Biochemist: The target is a DUF664 domain-containing protein from Solirubrobacterales, with this sequence: MRREHAPENAMDDPDEIAAFHDRCSDLMRALLEELARTPERARPFPEIEDALGWPRRRIASVLGGVSHLRHTEFGGRRPYRFHDDRASASGRWELFMDDVQAAAVRDAL

The starting design is a 70-residue minibinder: MLRERARELVERYVPEDLGFSIKDPDFFYAIIYREAKRLAAIFRREYGPKYSPEELVEVFVEVLEELFNQ

The two are predicted to dock like this:
């Protein structure tokens, strides 16, 4: 069963998303910008890693940075959305941006 | 084998309930990455510096994911 997890914590204000993007490191921006390329298309980590040319440990380090920033400066709100599909045949989380999030990131470039 | 030794260290030093109730991918990886760095340091202290910290972190991230991303 595919179900978006905790959607109420996703950022929905373009100005907040732009502010988040502005405070990111270069690698964190690269992750957000990659998610923004495919709005509404949920992707598992191997696909995101392949698109960025990153090893899993870099994804882990960069997502750790996203967690720190959102919890310390942005009220715990997420600049992305996700499905928790770990019990399915794909077996993993799938990450995406909605159209508002993706547009805000693209506009901040 | 490196991966088998890494799994033994995770079982020995990481609580079975690590990641319990963590639902957010970014927070899960914040925890996982922190633990992987700690375990890499333990590995090098106990078994010597044959593997770089970066190699060990990569292996521990994979092992921790396998054990706790369910």
């Amino acid at each position: 069963m595919r179900r978006e997890h905790a959607p109420e914590n996703a950022m929905d204000d373009p100005d907040e998303i732009a502010a988040f993007h502005d405070r990111c490191s270069d690698l964190m921006r690269a992750l957000l910008e990659e998610l923004a390329r495919t709005p509404e298309r949920a992707r598992p980590f191997p696909e995101i890693e392949d698109a960025l040319g990153w090893p899993r440990r870099r994804i882990a380090s960069v997502l750790g940075g996203v967690s720190h920033l959102r919890h310390t400066e942005f009220g715990g709100r997420r600049p992305y959305r996700f499905h928790d599909d770990r019990a399915s045949a794909s077996g993993r989380w799938e990450l995406f941006m909605d159209d508002v999030q993706a547009a805000a990131v693209r506009d901040a470039l | 084998m490196l991966r088998e030794r890494a799994r033994e260290l995770v079982e020995r030093y990481v609580p079975e309930d690590l990641g319990f109730s963590i639902k957010d991918p970014d927070f899960f990886y914040a925890i996982i990455y922190r633990e992987a760095k700690r375990l890499a340091a333990i590995f090098r202290r106990e078994y010597g510096p044959k593997y770089s910290p970066e190699e060990l972190v990569e292996v521990f991230v994979e092992v921790l994911e396998e054990l706790f991303n369910q």

What is the site like?

Structural biologist: The target offers a hydrophobic patch, including Phe45, Leu63, Phe82, Trp93 and Leu95, together with the positive charges of Arg56, Arg57, Arg70 and Arg78. All the structures and binding effects I describe are computed predictions, not laboratory measurements.

Biochemist: The first round is E58N, in the binder's third helix, where Glu58 rests against target Arg57 and hydrogen-bonds to its backbone. Does the variant hold on as well as before?

Structural biologist: No, it is predicted to hold on less well, so Glu58 stays. The variant has no reliable placement on the target, but asparagine may be too short to reach that backbone.

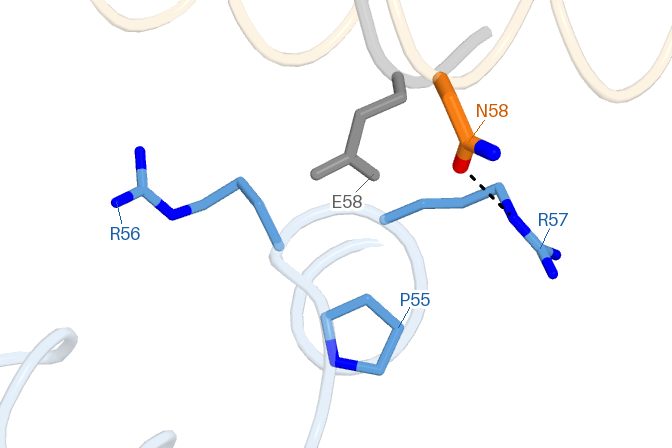
E58N near target Arg56 and Arg57, with the old side chain gray, the new one orange and target residues blue. In every panel, a dashed line is a polar contact in that particular model; the discussion ignores those that don't recur across predictions.

Biochemist: Next is D24Y. Asp24, in a binder loop, forms salt bridges with target Arg70 and Arg78. Would the edit be worth keeping?

Structural biologist: No, predicted binding declines steeply, and the binding arrangement becomes uncertain. A bulky, neutral ring probably cannot replace a carboxylate that pairs with these arginines.

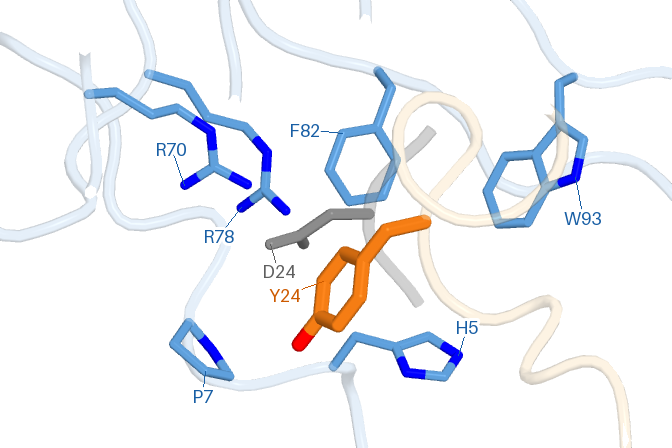
D24Y with target Arg70, Arg78 and Phe82.

Biochemist: E54D shortens a third-helix glutamate that lies against target Arg57. Is that positive, negative or null for affinity?

Structural biologist: Positive, by prediction, and this becomes the best design so far. Asp54 still lies against Arg57, so the contacts don't explain the gain. Perhaps the shorter side chain presents the same charge with less flexibility.

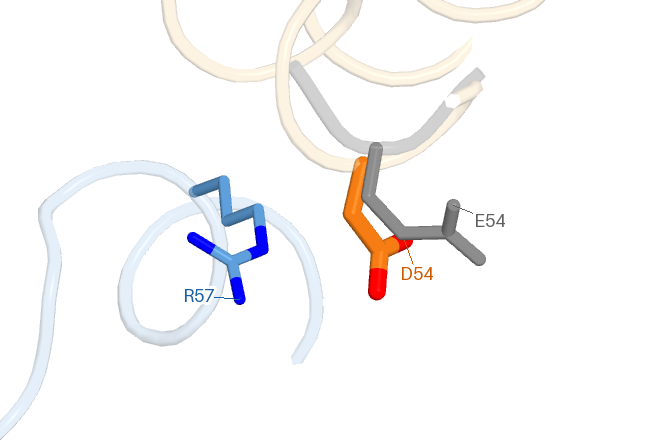
E54D beside target Arg57.

Biochemist: Further along that helix, Glu65 touches target Arg56 and forms a salt bridge with it. Would you expect E65Y to help the binder engage?

Structural biologist: No, I expect it to hinder engagement badly. No dependable complex emerges, and the likely cost is losing the negative charge opposite Arg56.

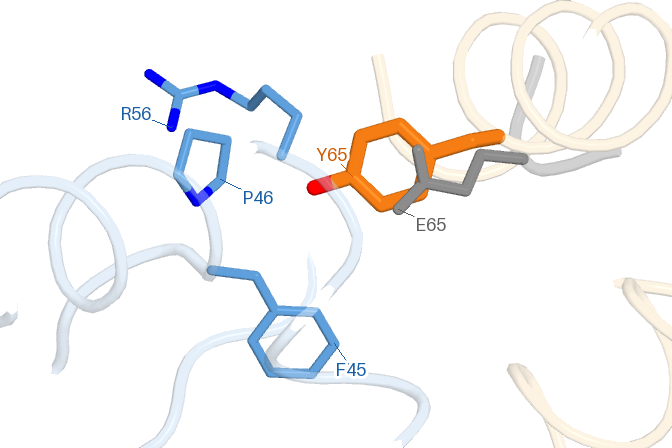
E65Y with target Phe45, Pro46 and Arg56.

Biochemist: In the binder's second helix, Tyr29 nestles against target Phe45, Ala60 and Leu63. Does the Y29E variant keep its grip?

Structural biologist: No, its predicted grip is far weaker than that of the best design so far. Its contacts are uncertain, but replacing an aromatic ring with a charge on a nonpolar surface probably sacrifices packing and deprives the carboxylate of water.

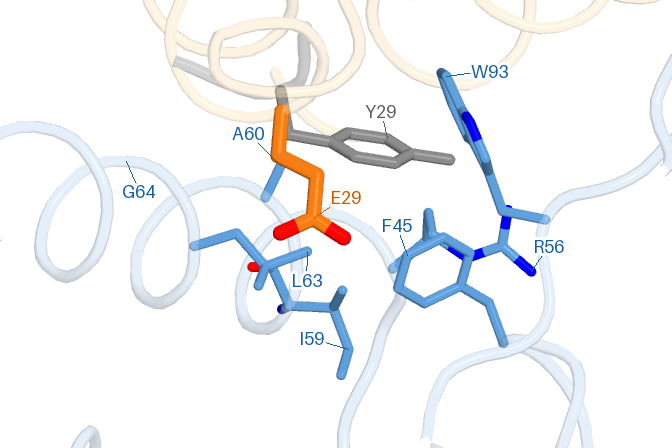
Y29E laid onto the earlier design's pose, near target Phe45, Ala60 and Leu63.

Biochemist: Its neighbor Phe28 leans on target Trp93. If F28M were adopted, would it be worth keeping?

Structural biologist: No, computed binding falls sharply, with no convincing fit to the target. Methionine is also hydrophobic, which suggests that Trp93 needs the flat, rigid shape of a ring.

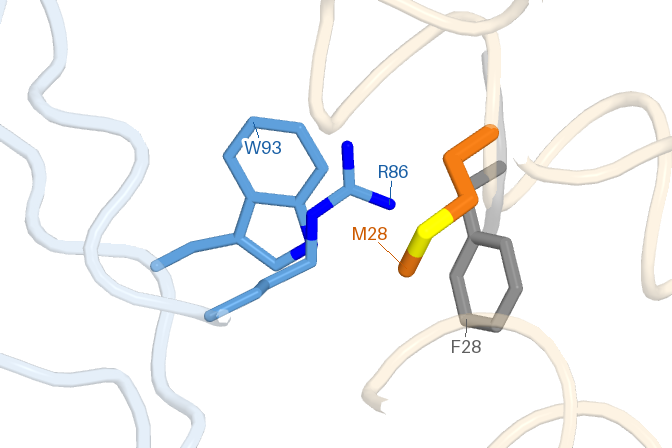
F28M with target Arg86 and Trp93.

Biochemist: Pro25 begins the binder's second helix and fits against target Phe82, Trp93 and Leu95. How do you rate P25Y for affinity?

Structural biologist: Strongly negative in the prediction, which leaves the variant's position unresolved. Proline is compact, restricts the backbone and suits the start of a helix, so tyrosine may disturb both fit and local shape.

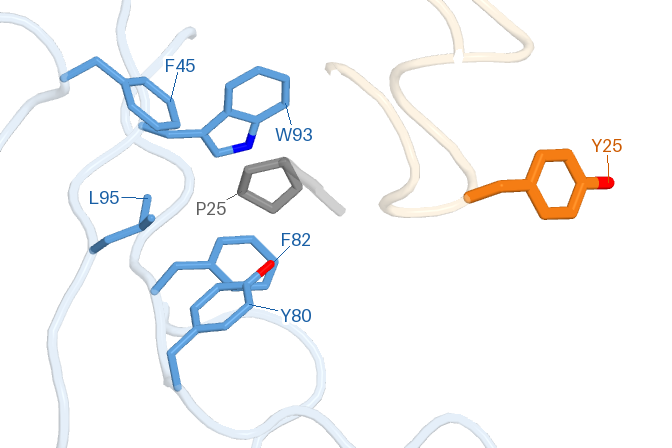
P25Y laid onto the earlier design's pose, beside target Phe82, Trp93 and Leu95.

Biochemist: Now E58Q. In the best design so far, binder Glu58 contacts target Arg57 through packing, a salt bridge and a hydrogen bond to its backbone. Should this edit help?

Structural biologist: Yes, it is predicted to help, and it is carried forward with E54D. Gln58 keeps the hydrogen bond and lies against both Arg56 and Arg57. Elsewhere, binder Ala30 meets target Gly64, while binder Asn69 loses its hydrogen bond to target Arg86. Since the shorter asparagine fares worse, reach seems to matter more than charge here.

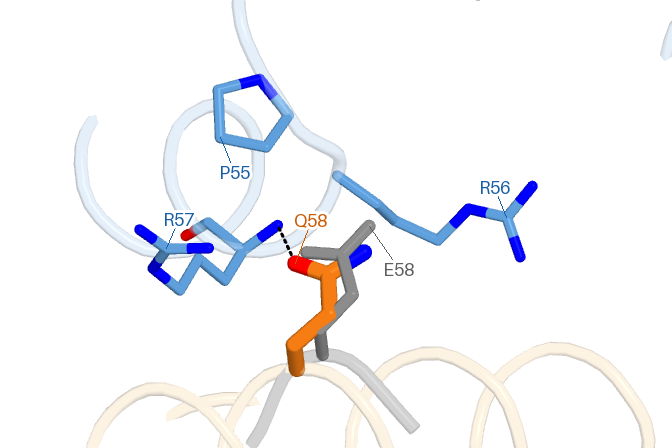
E58Q with target Pro55, Arg56 and Arg57.

Biochemist: Asp26, in the second helix, touches target Leu63, hydrogen-bonds to Ser67 and Tyr80, and forms a salt bridge with Arg70. Does the D26E variant hold on as well?

Structural biologist: No, it is modelled as holding on much less well, and its placement is unreliable. The charge is unchanged, so the extra methylene probably pushes the carboxylate out of a closely fitted polar network.

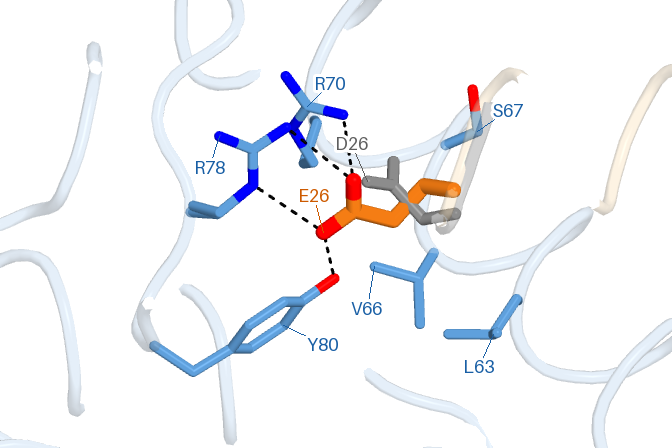
D26E among target Leu63, Ser67, Arg70 and Tyr80.

Biochemist: Binder Pro25 now touches target Phe45 and Tyr80 as well as Phe82, Trp93 and Leu95. Would P25I be worth adopting?

Structural biologist: No, predicted binding drops a long way. Ile25 keeps those partners except Tyr80. Binder Asp24 loses its salt bridge to target Arg78, and binder Asp26 its packing against Tyr80. The backbone hydrogen bond of binder Lys23 shifts from target Trp93 to His5, and binder Val61 meets target Arg57. Hydrophobicity alone seems insufficient, perhaps because proline also positions its neighbors.

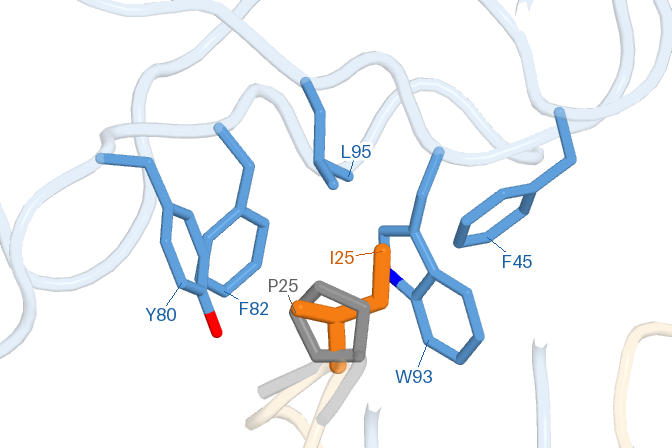
P25I with target Phe45, Tyr80, Phe82, Trp93 and Leu95.

Biochemist: P25F replaces the same proline in the same hydrophobic patch. Positive, negative or null?

Structural biologist: Very negative for predicted affinity, so Pro25 stays. There is no trustworthy complex to inspect, but phenylalanine lacks tyrosine's hydroxyl and still fares badly, which points toward bulk or backbone shape.

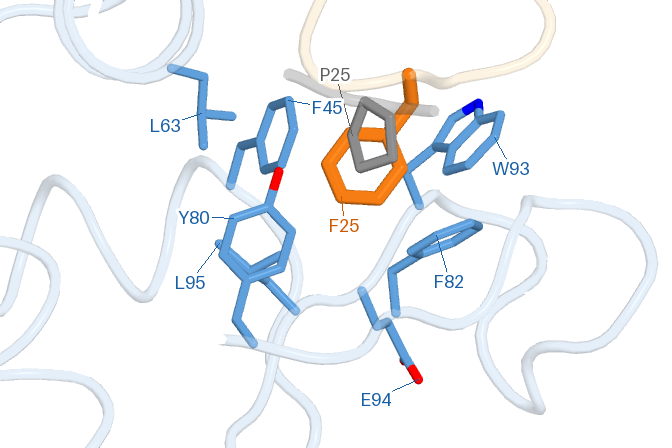
P25F among target Phe45, Tyr80, Phe82 and Trp93.

Biochemist: Phe27, in the second helix, only grazes target Ser67. Would you expect F27D to improve engagement?

Structural biologist: Yes, I expect it to, and it joins the best design so far. Asp27 hydrogen-bonds to target Ser67 and His71 and forms a salt bridge with Arg70, so a carboxylate appears to suit this polar spot better than a ring. Binder Asp26 now touches target Val66 and shifts its Ser67 hydrogen bond to the backbone. Binder Asp24 also meets target Phe82, while binder Ala30 leaves target Gly64.

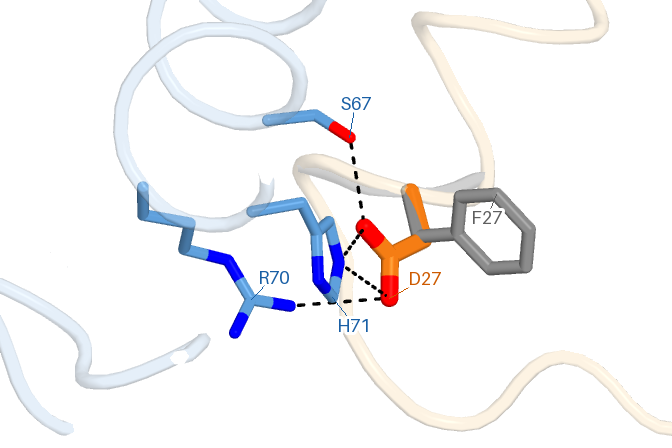
F27D with target Ser67, Arg70 and His71.

Biochemist: Phe20 sits in a binder loop, without any lasting target contact. Does the F20K variant hold on as well as before?

Structural biologist: Yes, and even better by prediction, so the edit is kept. Lys20 merely brushes target Arg86, and binder Val61 loses contact with target Arg57. Neither explains the gain, though lysine may suit a loop facing water better than phenylalanine does.

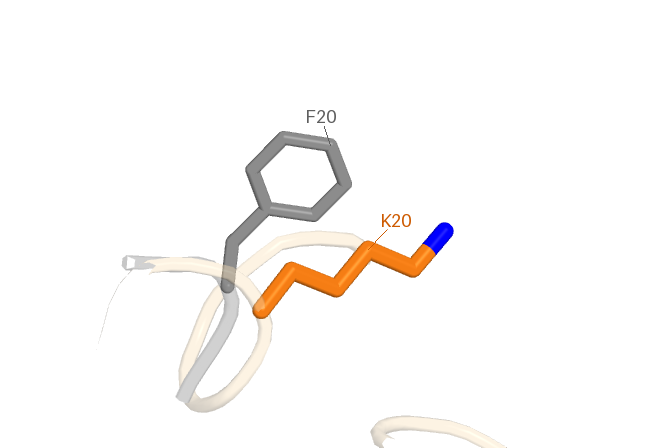
F20K, with no target residue close enough to be drawn.

Biochemist: D27Q replaces the binder aspartate that links to target Ser67, Arg70 and His71. Is it worth keeping?

Structural biologist: No, computed binding declines, so Asp27 stays. Gln27 touches and hydrogen-bonds to His71, but gives up the other links. Binder Lys23 and Tyr29 lose contacts with target Trp93, binder Asp26 reverts to its earlier Ser67 hydrogen bond, and binder Val61 regains target Arg57. The missing charge opposite Arg70 is a plausible cause, although length changes too.

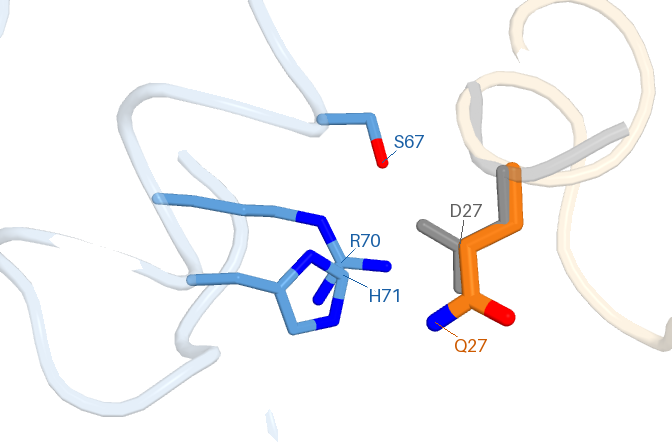
D27Q beside target Ser67, Arg70 and His71.

Biochemist: Phe68, at the end of the third helix, makes only glancing contact with target Arg92. How do you rate F68L?

Structural biologist: Most likely null, as predicted affinity is about the same, and Phe68 is retained. Leu68 has no persistent target contact, so this position probably contributes little.

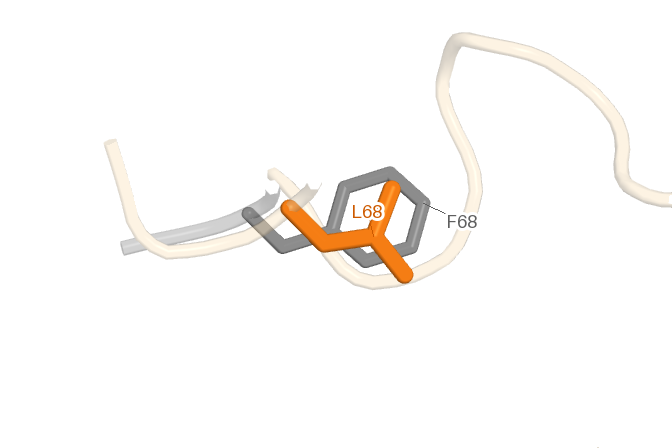
F68L, with no target residue near enough to show.

Biochemist: Beside it, binder Leu67 has no consistent contact with the target. Would L67R help engagement?

Structural biologist: No, modelled engagement seems unaffected, and the edit is not carried forward. Arg67 also finds no steady partner, presumably because it lies outside the interface.

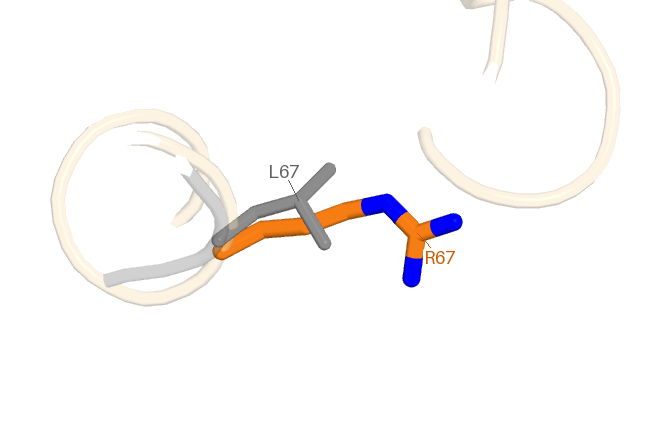
L67R, with no target residue within drawing range.

Biochemist: This round applies P25Y to the best design so far, where Pro25 sits against target Phe45, Tyr80, Phe82, Trp93 and Leu95. Does it hold on as well in this setting?

Structural biologist: No, its predicted hold is far weaker. Tyr25 keeps those partners and adds target Leu63, and binder Asp26 gains a salt bridge with target Arg78. However, binder Ile22 and Lys23 lose their backbone hydrogen bonds to target Arg92 and Trp93, respectively, and Lys23 leaves target His5. The larger ring seems to fit at the expense of the preceding loop.

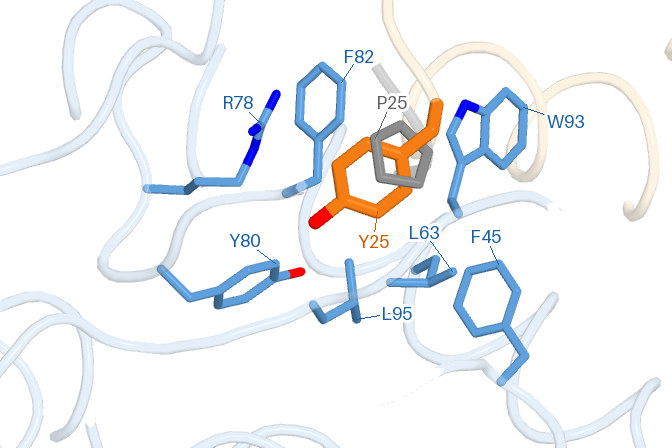
P25Y among target Phe45, Leu63, Tyr80, Phe82, Trp93 and Leu95.

Biochemist: Which design ranks best overall?

Structural biologist: The one combining F20K, F27D, E54D and E58Q, which is confidently placed on the target and predicted to bind far better than the start: MLRERARELVERYVPEDLGKSIKDPDDFYAIIYREAKRLAAIFRREYGPKYSPDELVQVFVEVLEELFNQ

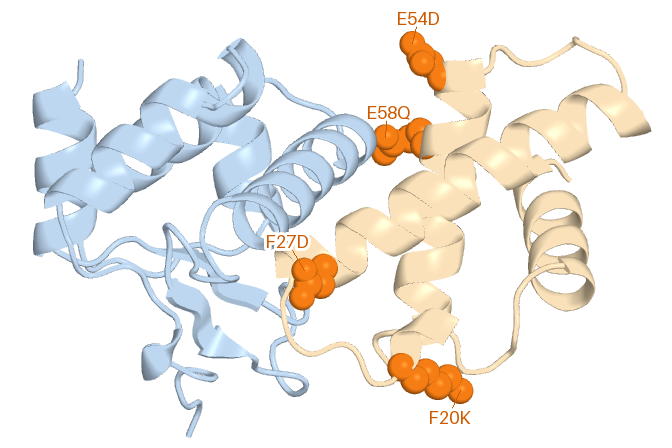
The whole final complex, with the target pale blue, the binder pale orange and side chains that differ from the start as orange spheres.

Biochemist: So what does this target want from a binder?

Structural biologist: The predictions favor a precisely shaped hydrophobic center. Binder Pro25 sits against target Phe82, Trp93 and Leu95, with the ring of binder Phe28 against Trp93 and that of binder Tyr29 against target Phe45, Ala60 and Leu63.

Around that center, they favor acidic side chains facing the target's arginines: binder Asp24 at Arg70 and Arg78, Asp26 and Asp27 at Arg70 and its polar neighbors, Asp54 at Arg57, and Glu65 at Arg56. Length matters as well as charge. Aspartate is preferred to glutamate at binder positions 26 and 54, while position 58 does best with glutamine, which is neutral but reaches the backbone of target Arg57.

The predictions argue against larger residues at binder position 25, giving up the rings at 28 and 29, or removing the charges at 24, 27 and 65. At the margins, they prefer lysine to phenylalanine at 20, for no clear reason, and are indifferent to the edits tried at 67 and 68.